Student: The target is a bacterial DUF4286 family protein: MKYAIVITYSFHPAWLQKTWQEREDYTRIHVEPIFASYAGKVSVRLFDAEAFSTRYSDFMLLETEDLKDYYYMIETLRESQLFKDNLVEFKEVILGIEDGFRNYERDVLNHPNP
The starting minibinder is: SEEKAVKDTVSKIAAGLIKQGGDPEKREKFLEEVAKEGEEIGVTAEVVKEAIELAKKYDTPLMKKTAEALEELLKMLQ

The two are predicted to dock like this:
Amino acid sequence: MKYAIVITYSFHPAWLQKTWQEREDYTRIHVEPIFASYAGKVSVRLFDAEAFSTRYSDFMLLETEDLKDYYYMIETLRESQLFKDNLVEFKEVILGIEDGFRNYERDVLNHPNP
Amino acid sequence: SEEKAVKDTVSKIAAGLIKQGGDPEKREKFLEEVAKEGEEIGVTAEVVKEAIELAKKYDTPLMKKTAEALEELLKMLQ
């Protein structure tokens, strides 16, 4: 069973005031290790959304087969310097199961999939 | 640059610690492997000394554990 999670978020002014180099260094030290440590367990893709929304500036798309891996990664991120310094605010979390109904039709109703 | 090597070293150790969880044998083996690679990957005693100071600038559970692991790594390199 494969899950997809979308988290929309925005950066606070303190982050926006950092230079490009300061943001790159901060990400390398405090964020990249968290995502890298879950490589192969949780896939993460980051998307810029500031030109497409007034409610959030970014979103991330996460995919995993084990929600425990997702949960532990997010808790680790929430304990990181990124959140301690109040640089980001999560806004919405959307969870879905890839092919959930199609698999139900196959496995419970015994309908063949194409 | 040495400055980049310091930041990369902090990041590498932090990632390794998360991946090893609480298993002390896996942690020690990870640090020994990093020490063995040493200069070839830019992880020298001088870089590690600066990485310790960089990690200590922060006050999170991960950065505190990273500083401790870097101190252990330094002993393996000396």
All structures and outcomes here are computed, by comparing predicted complexes, rather than measured.

The first round changes the binder's A to K at position 14 and L to Q at 62. A14 rests against the target's P33, and L62 grazes its I34. Does this cost any binding?

Tutor: Yes, the predicted loss is large, and no reliable bound arrangement emerges. Lysine may be hard to fit in alanine's space, but the mutations come together, so neither can be singled out.

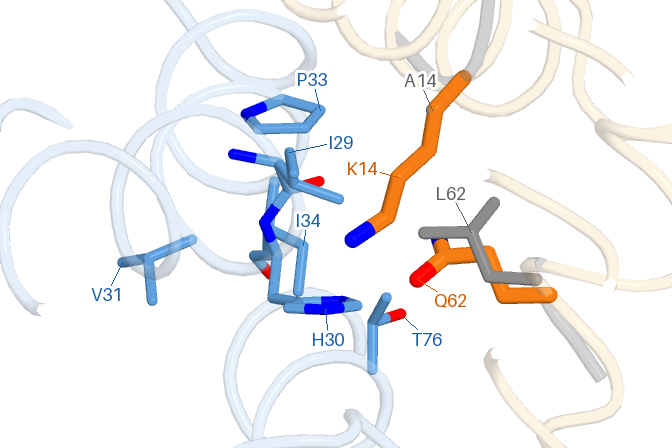
A to K at 14 and L to Q at 62, overlaid on the earlier pose near target P33 and I34, with old side chains gray, new ones orange and target residues blue. The close-ups each come from a single predicted structure, whose polar contacts are dashed; the text follows the consensus of the predictions, so the two can differ.

Student: Next is D to W at position 8, in helix 1, where the binder's aspartate forms a salt bridge with target R28. How is the bound state affected?

Tutor: It is predicted to be destabilised, and the placement becomes uncertain. Tryptophan is bulky and uncharged, so losing the charge pair is a plausible cause.

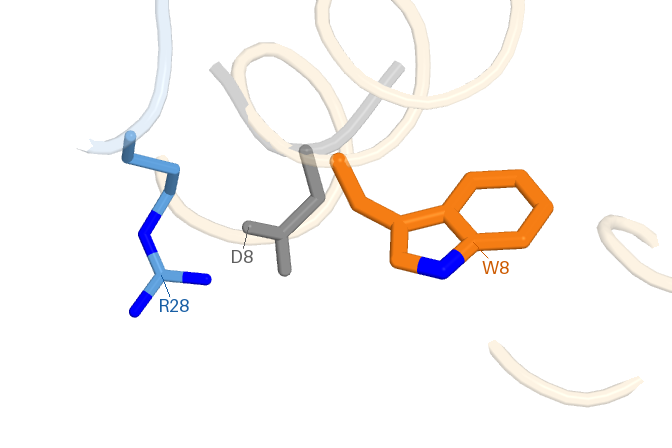
D to W at 8, beside target R28.

Student: Take V to I at position 10 with L to N at 54. V10 brushes target I29, while L54, in helix 3, lies against it. Is this likely to strengthen binding?

Tutor: No, it is probably neutral. Both new residues only skim I29, while the binder's M63 gains contact with I29 and its T60 with target K84. Those gains may offset the lost leucine contact.

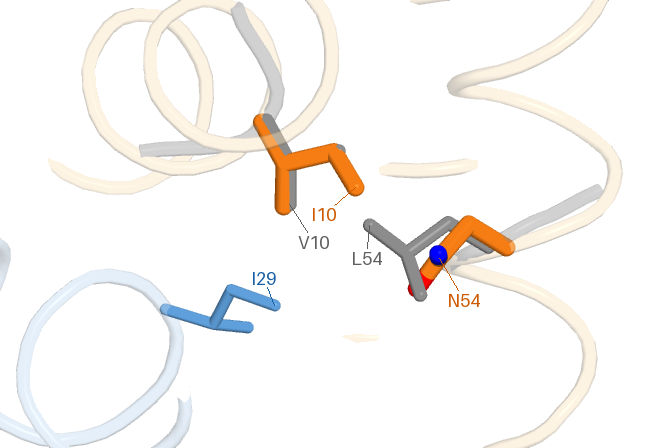
V to I at 10 and L to N at 54, around target I29.

Student: Is A to K at position 14 alone, replacing the alanine against target P33, predicted to give a better binder?

Tutor: No, a far worse one, with no dependable placement. In the starting design, lysine alone is enough to do the damage, perhaps because its long, charged side chain cannot settle in these surroundings.

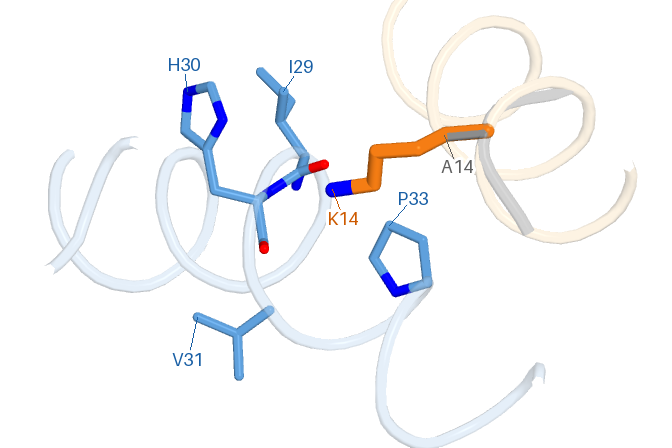
A to K at 14, overlaid on the earlier pose near target H30 and P33.

Student: Now A to Q at position 15 and L to M at 54, which contact target P33 and I29 respectively. Does this undermine what the baseline does well?

Tutor: No, it keeps pace in the prediction. Q15 touches target P33, A36 and S37, and M54 preserves the hydrophobic contact with I29. The extra reach brings no clear gain, so the starting design remains the baseline.

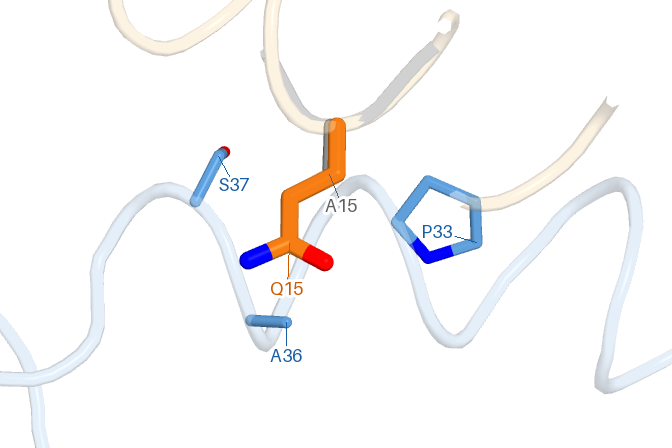
A to Q at 15, with target P33, A36 and S37.

Student: What about L to Y at position 54 with D to M at 59? L54 meets target I29. D59, in a loop, lies against target K84, forming a salt bridge and a backbone hydrogen bond. Is there a cost?

Tutor: Yes, predicted binding falls sharply, and the model cannot place the binder with confidence. Methionine cannot pair with lysine's charge, and tyrosine may crowd I29. Either could be responsible.

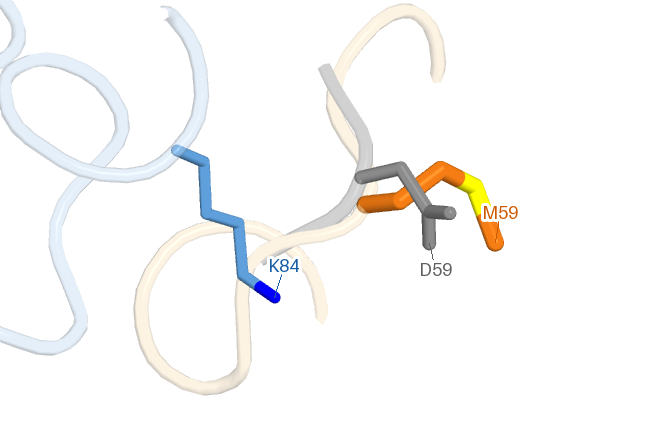
D to M at 59, beside target K84.

Student: Then comes A to R at position 15 with T to N at 60. A15 touches target P33, and T60, in the loop, touches S80 and Q81. What happens to the bound state?

Tutor: It is essentially unaltered in the model. R15 reaches target P33, A36 and S37, as glutamine did, suggesting room for long side chains. N60 trades threonine's contacts for a hydrogen bond to Q81.

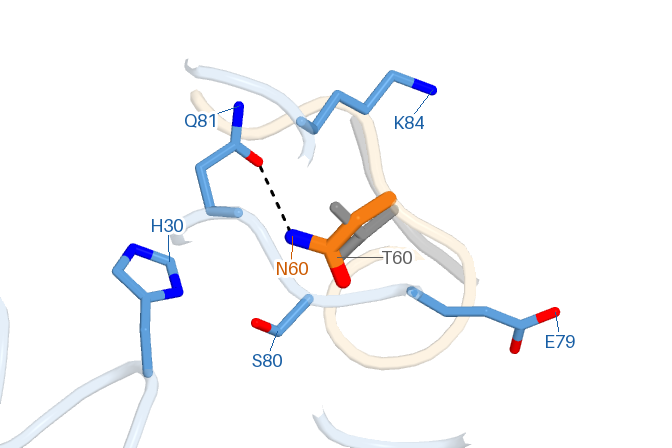
T to N at 60, near target S80 and Q81.

Student: Consider T to D at position 60 with K to E at 65. T60 sits against target S80 and Q81, while K65, in helix 4, has no lasting target contact. Is stronger binding likely?

Tutor: Yes, it is predicted, and this pair becomes the baseline. D60 keeps both contacts and adds a backbone hydrogen bond to Q81. The binder's D59 now hydrogen bonds to Q81 but loses its salt bridge with K84, and its M63 reaches I29. E65 stays clear of the target. Better loop anchoring may explain the gain, though neither mutation is tested alone.

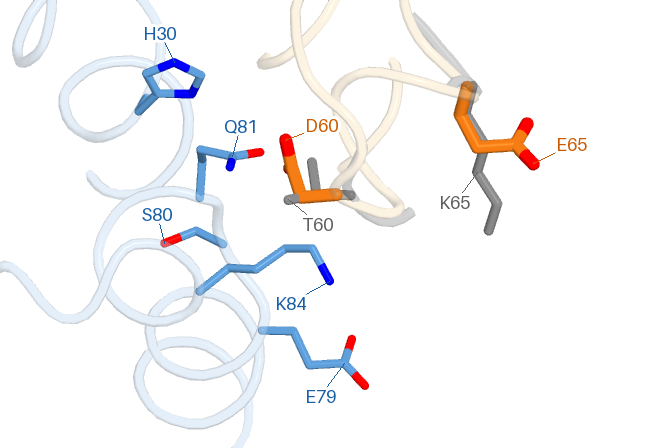
T to D at 60 and K to E at 65, with target S80, Q81 and K84.

Student: Is G to K at position 21, a loop residue with no persistent target contact, predicted to make a better binder?

Tutor: No, a much worse one. K21 makes no steady contact either, yet the binder's I18 loses target Y38, and its D59 loses its hydrogen bonds to Q81. Glycine allows backbone angles that lysine disfavors, so the loop may change shape and shift the interface.

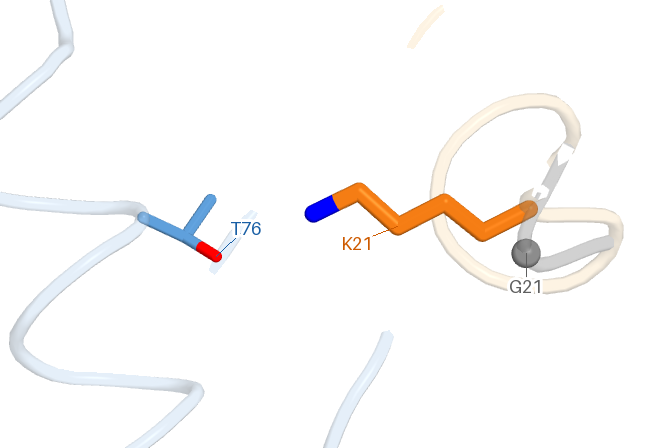
G to K at 21, with target T76.

Student: Next are E to L at position 2, which has no regular target contact, and A to R at 14, against target P33. Do they undermine the baseline?

Tutor: Yes, severely in the prediction, leaving no trustworthy pose. Arginine's bulk beside P33 is a suspect, but removing a charge near the start of helix 1 could also matter.

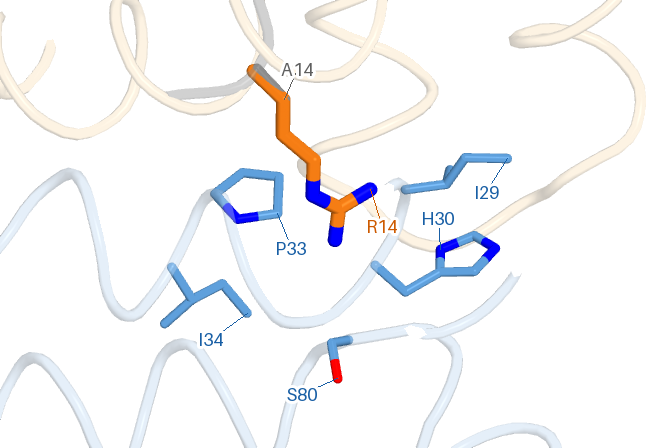
A to R at 14, near target H30, P33 and I34.

Student: D to E at position 59 lengthens a residue that hydrogen bonds to target Q81 and leans on K84. Does that cost anything?

Tutor: Yes, predicted binding weakens. E59 only grazes those residues, and the binder's D60 loses target S80. The charge is unchanged, so the extra carbon probably spoils the hydrogen bond geometry.

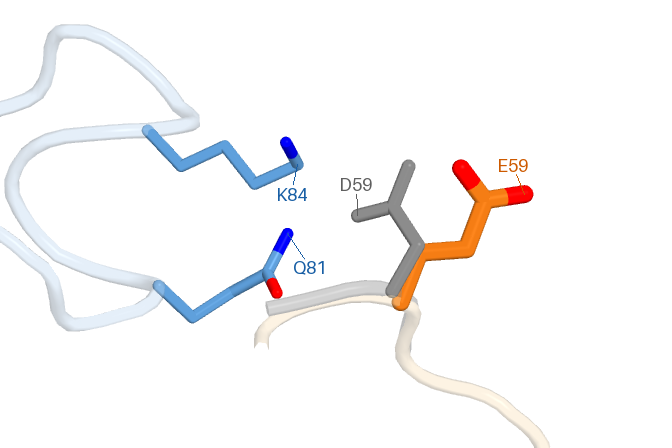
D to E at 59, with target Q81 and K84.

Student: Now D to S at position 8 and I to A at 18. D8 pairs with target R28, and I18, in helix 1, nestles against I34, S37 and Y38. How does the bound state respond?

Tutor: It is greatly destabilised in the model, with no convincing placement. Serine lacks the charge and alanine lacks the nonpolar bulk, so both ends of the helix's contact patch may loosen.

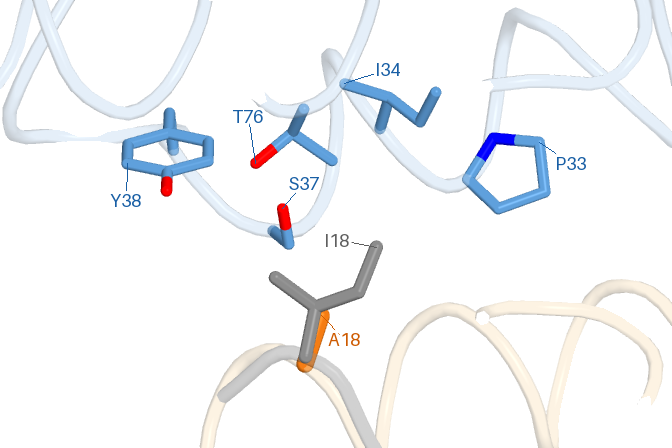
I to A at 18, facing target I34, S37 and Y38.

Student: A to K at position 14 and L to Q at 62 return, on the baseline carrying D60 and E65. A14 still meets target P33, and L62 brushes I34. Is this likely to strengthen binding?

Tutor: Yes, the prediction improves, and both are carried forward. K14 hydrogen bonds to the backbone of target H30 and lies along H30, P33 and I34. Q62 hydrogen bonds to the backbone of T76 and touches S80. The binder's I18 exchanges Y38 for T76.

The same pair did badly in the starting design, so its effect depends on the changes at 60 and 65. Perhaps the better anchored loop positions these side chains to reach the target's backbone.

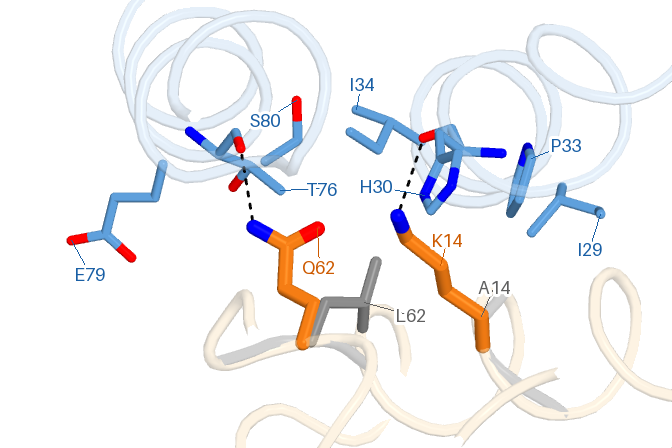
A to K at 14 and L to Q at 62, with target H30, P33, I34, T76 and S80.

Student: Is I to T at position 18, which now contacts target I34, S37 and T76, predicted to be the better binder?

Tutor: No, it is far worse, and its pose is uncertain. Threonine is branched like isoleucine but smaller and polar, so it probably covers this partly hydrophobic patch poorly.

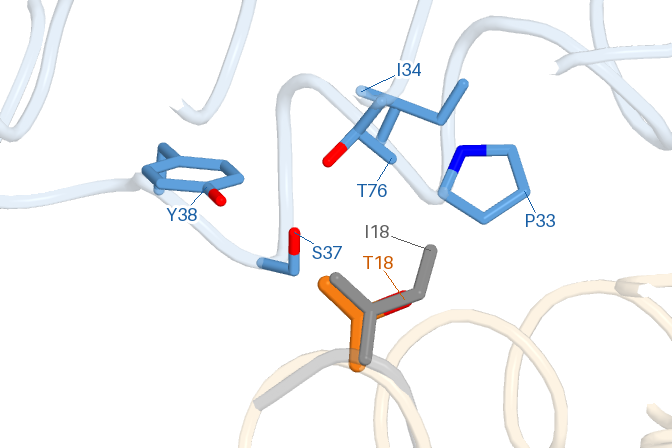
I to T at 18, overlaid on the earlier pose near target I34, S37 and T76.

Student: K to V at position 7 replaces a helix 1 lysine that touches target D25 and forms a salt bridge with it. Does that undermine the baseline?

Tutor: No, it is predicted to build on it, and V7 joins the baseline. Valine gives up D25 and settles against target R28 and I29. Compact nonpolar contact seems worth more here than a flexible, probably water-exposed charge pair.

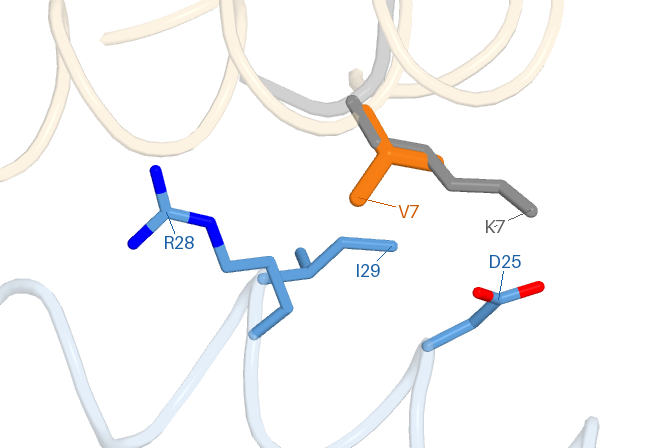
K to V at 7, with target D25, R28 and I29.

Student: Take I to F at position 18 with D to E at 60. I18 contacts target I34, S37 and T76. D60 touches S80 and Q81, with a backbone hydrogen bond to Q81. Is any binding lost?

Tutor: Yes, a great deal, by prediction. F18 keeps the same neighbors, and E60 even adds hydrogen bonds to target H30 and Q81. However, the binder's K14 no longer lies against H30 and I34, and its Q62 loses S80. The larger side chains may displace these residues, though the contacts alone don't explain so large a drop.

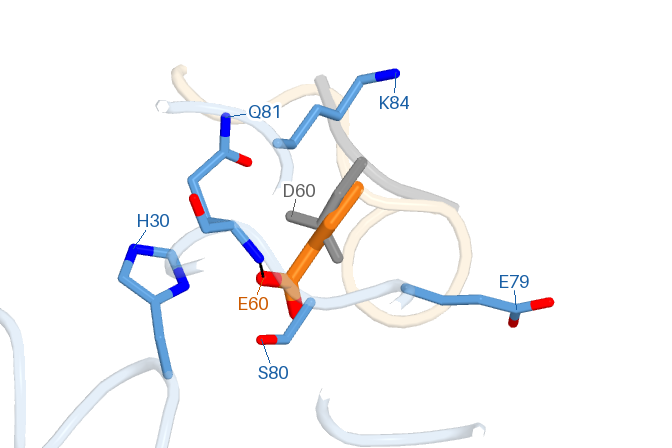
D to E at 60, with target H30, S80 and Q81.

Student: Which design is best overall, and what does this target want?

Tutor: The best carries V7, K14, D60, Q62 and E65, and is predicted to bind far better than the start, with a confidently modelled interface: SEEKAVVDTVSKIKAGLIKQGGDPEKREKFLEEVAKEGEEIGVTAEVVKEAIELAKKYDDPQMKETAEALEELLKMLQ

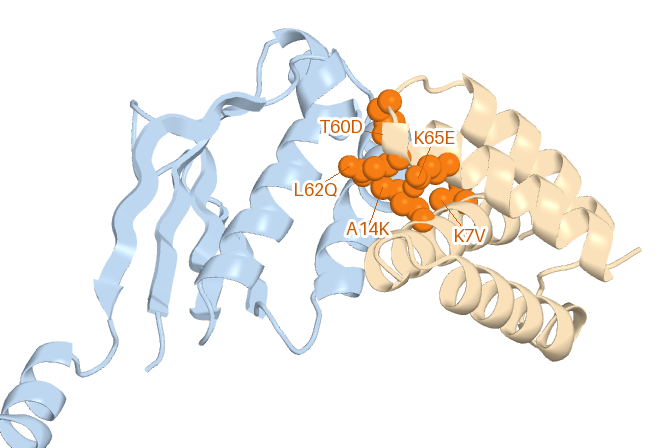
The final complex, with the target pale blue, the binder pale orange and the changed side chains as orange spheres.

Along the binder's helix 1, the predictions favor compact, nonpolar valine at 7 against target R28 and I29, aspartate at 8 to pair with R28, and isoleucine at 18 against I34, S37 and T76. S11, never varied, hydrogen bonds to R28's backbone.

In the binder's loop, they favor short aspartates at 59 and 60, hydrogen bonding to target Q81. With D60 and E65 present, lysine at 14 and glutamine at 62 are favored together, reaching the backbones of target H30 and T76. The binder's Y58 and M63, also unvaried, flank H30.

Position 15 accepts long polar side chains, and 54 tolerates methionine or asparagine. The predictions argue against losing the charge at 8, shrinking 18, lengthening 59, enlarging 18 and 60 together, replacing G21 with lysine, or putting a long basic residue at 14 without its supporting mutations.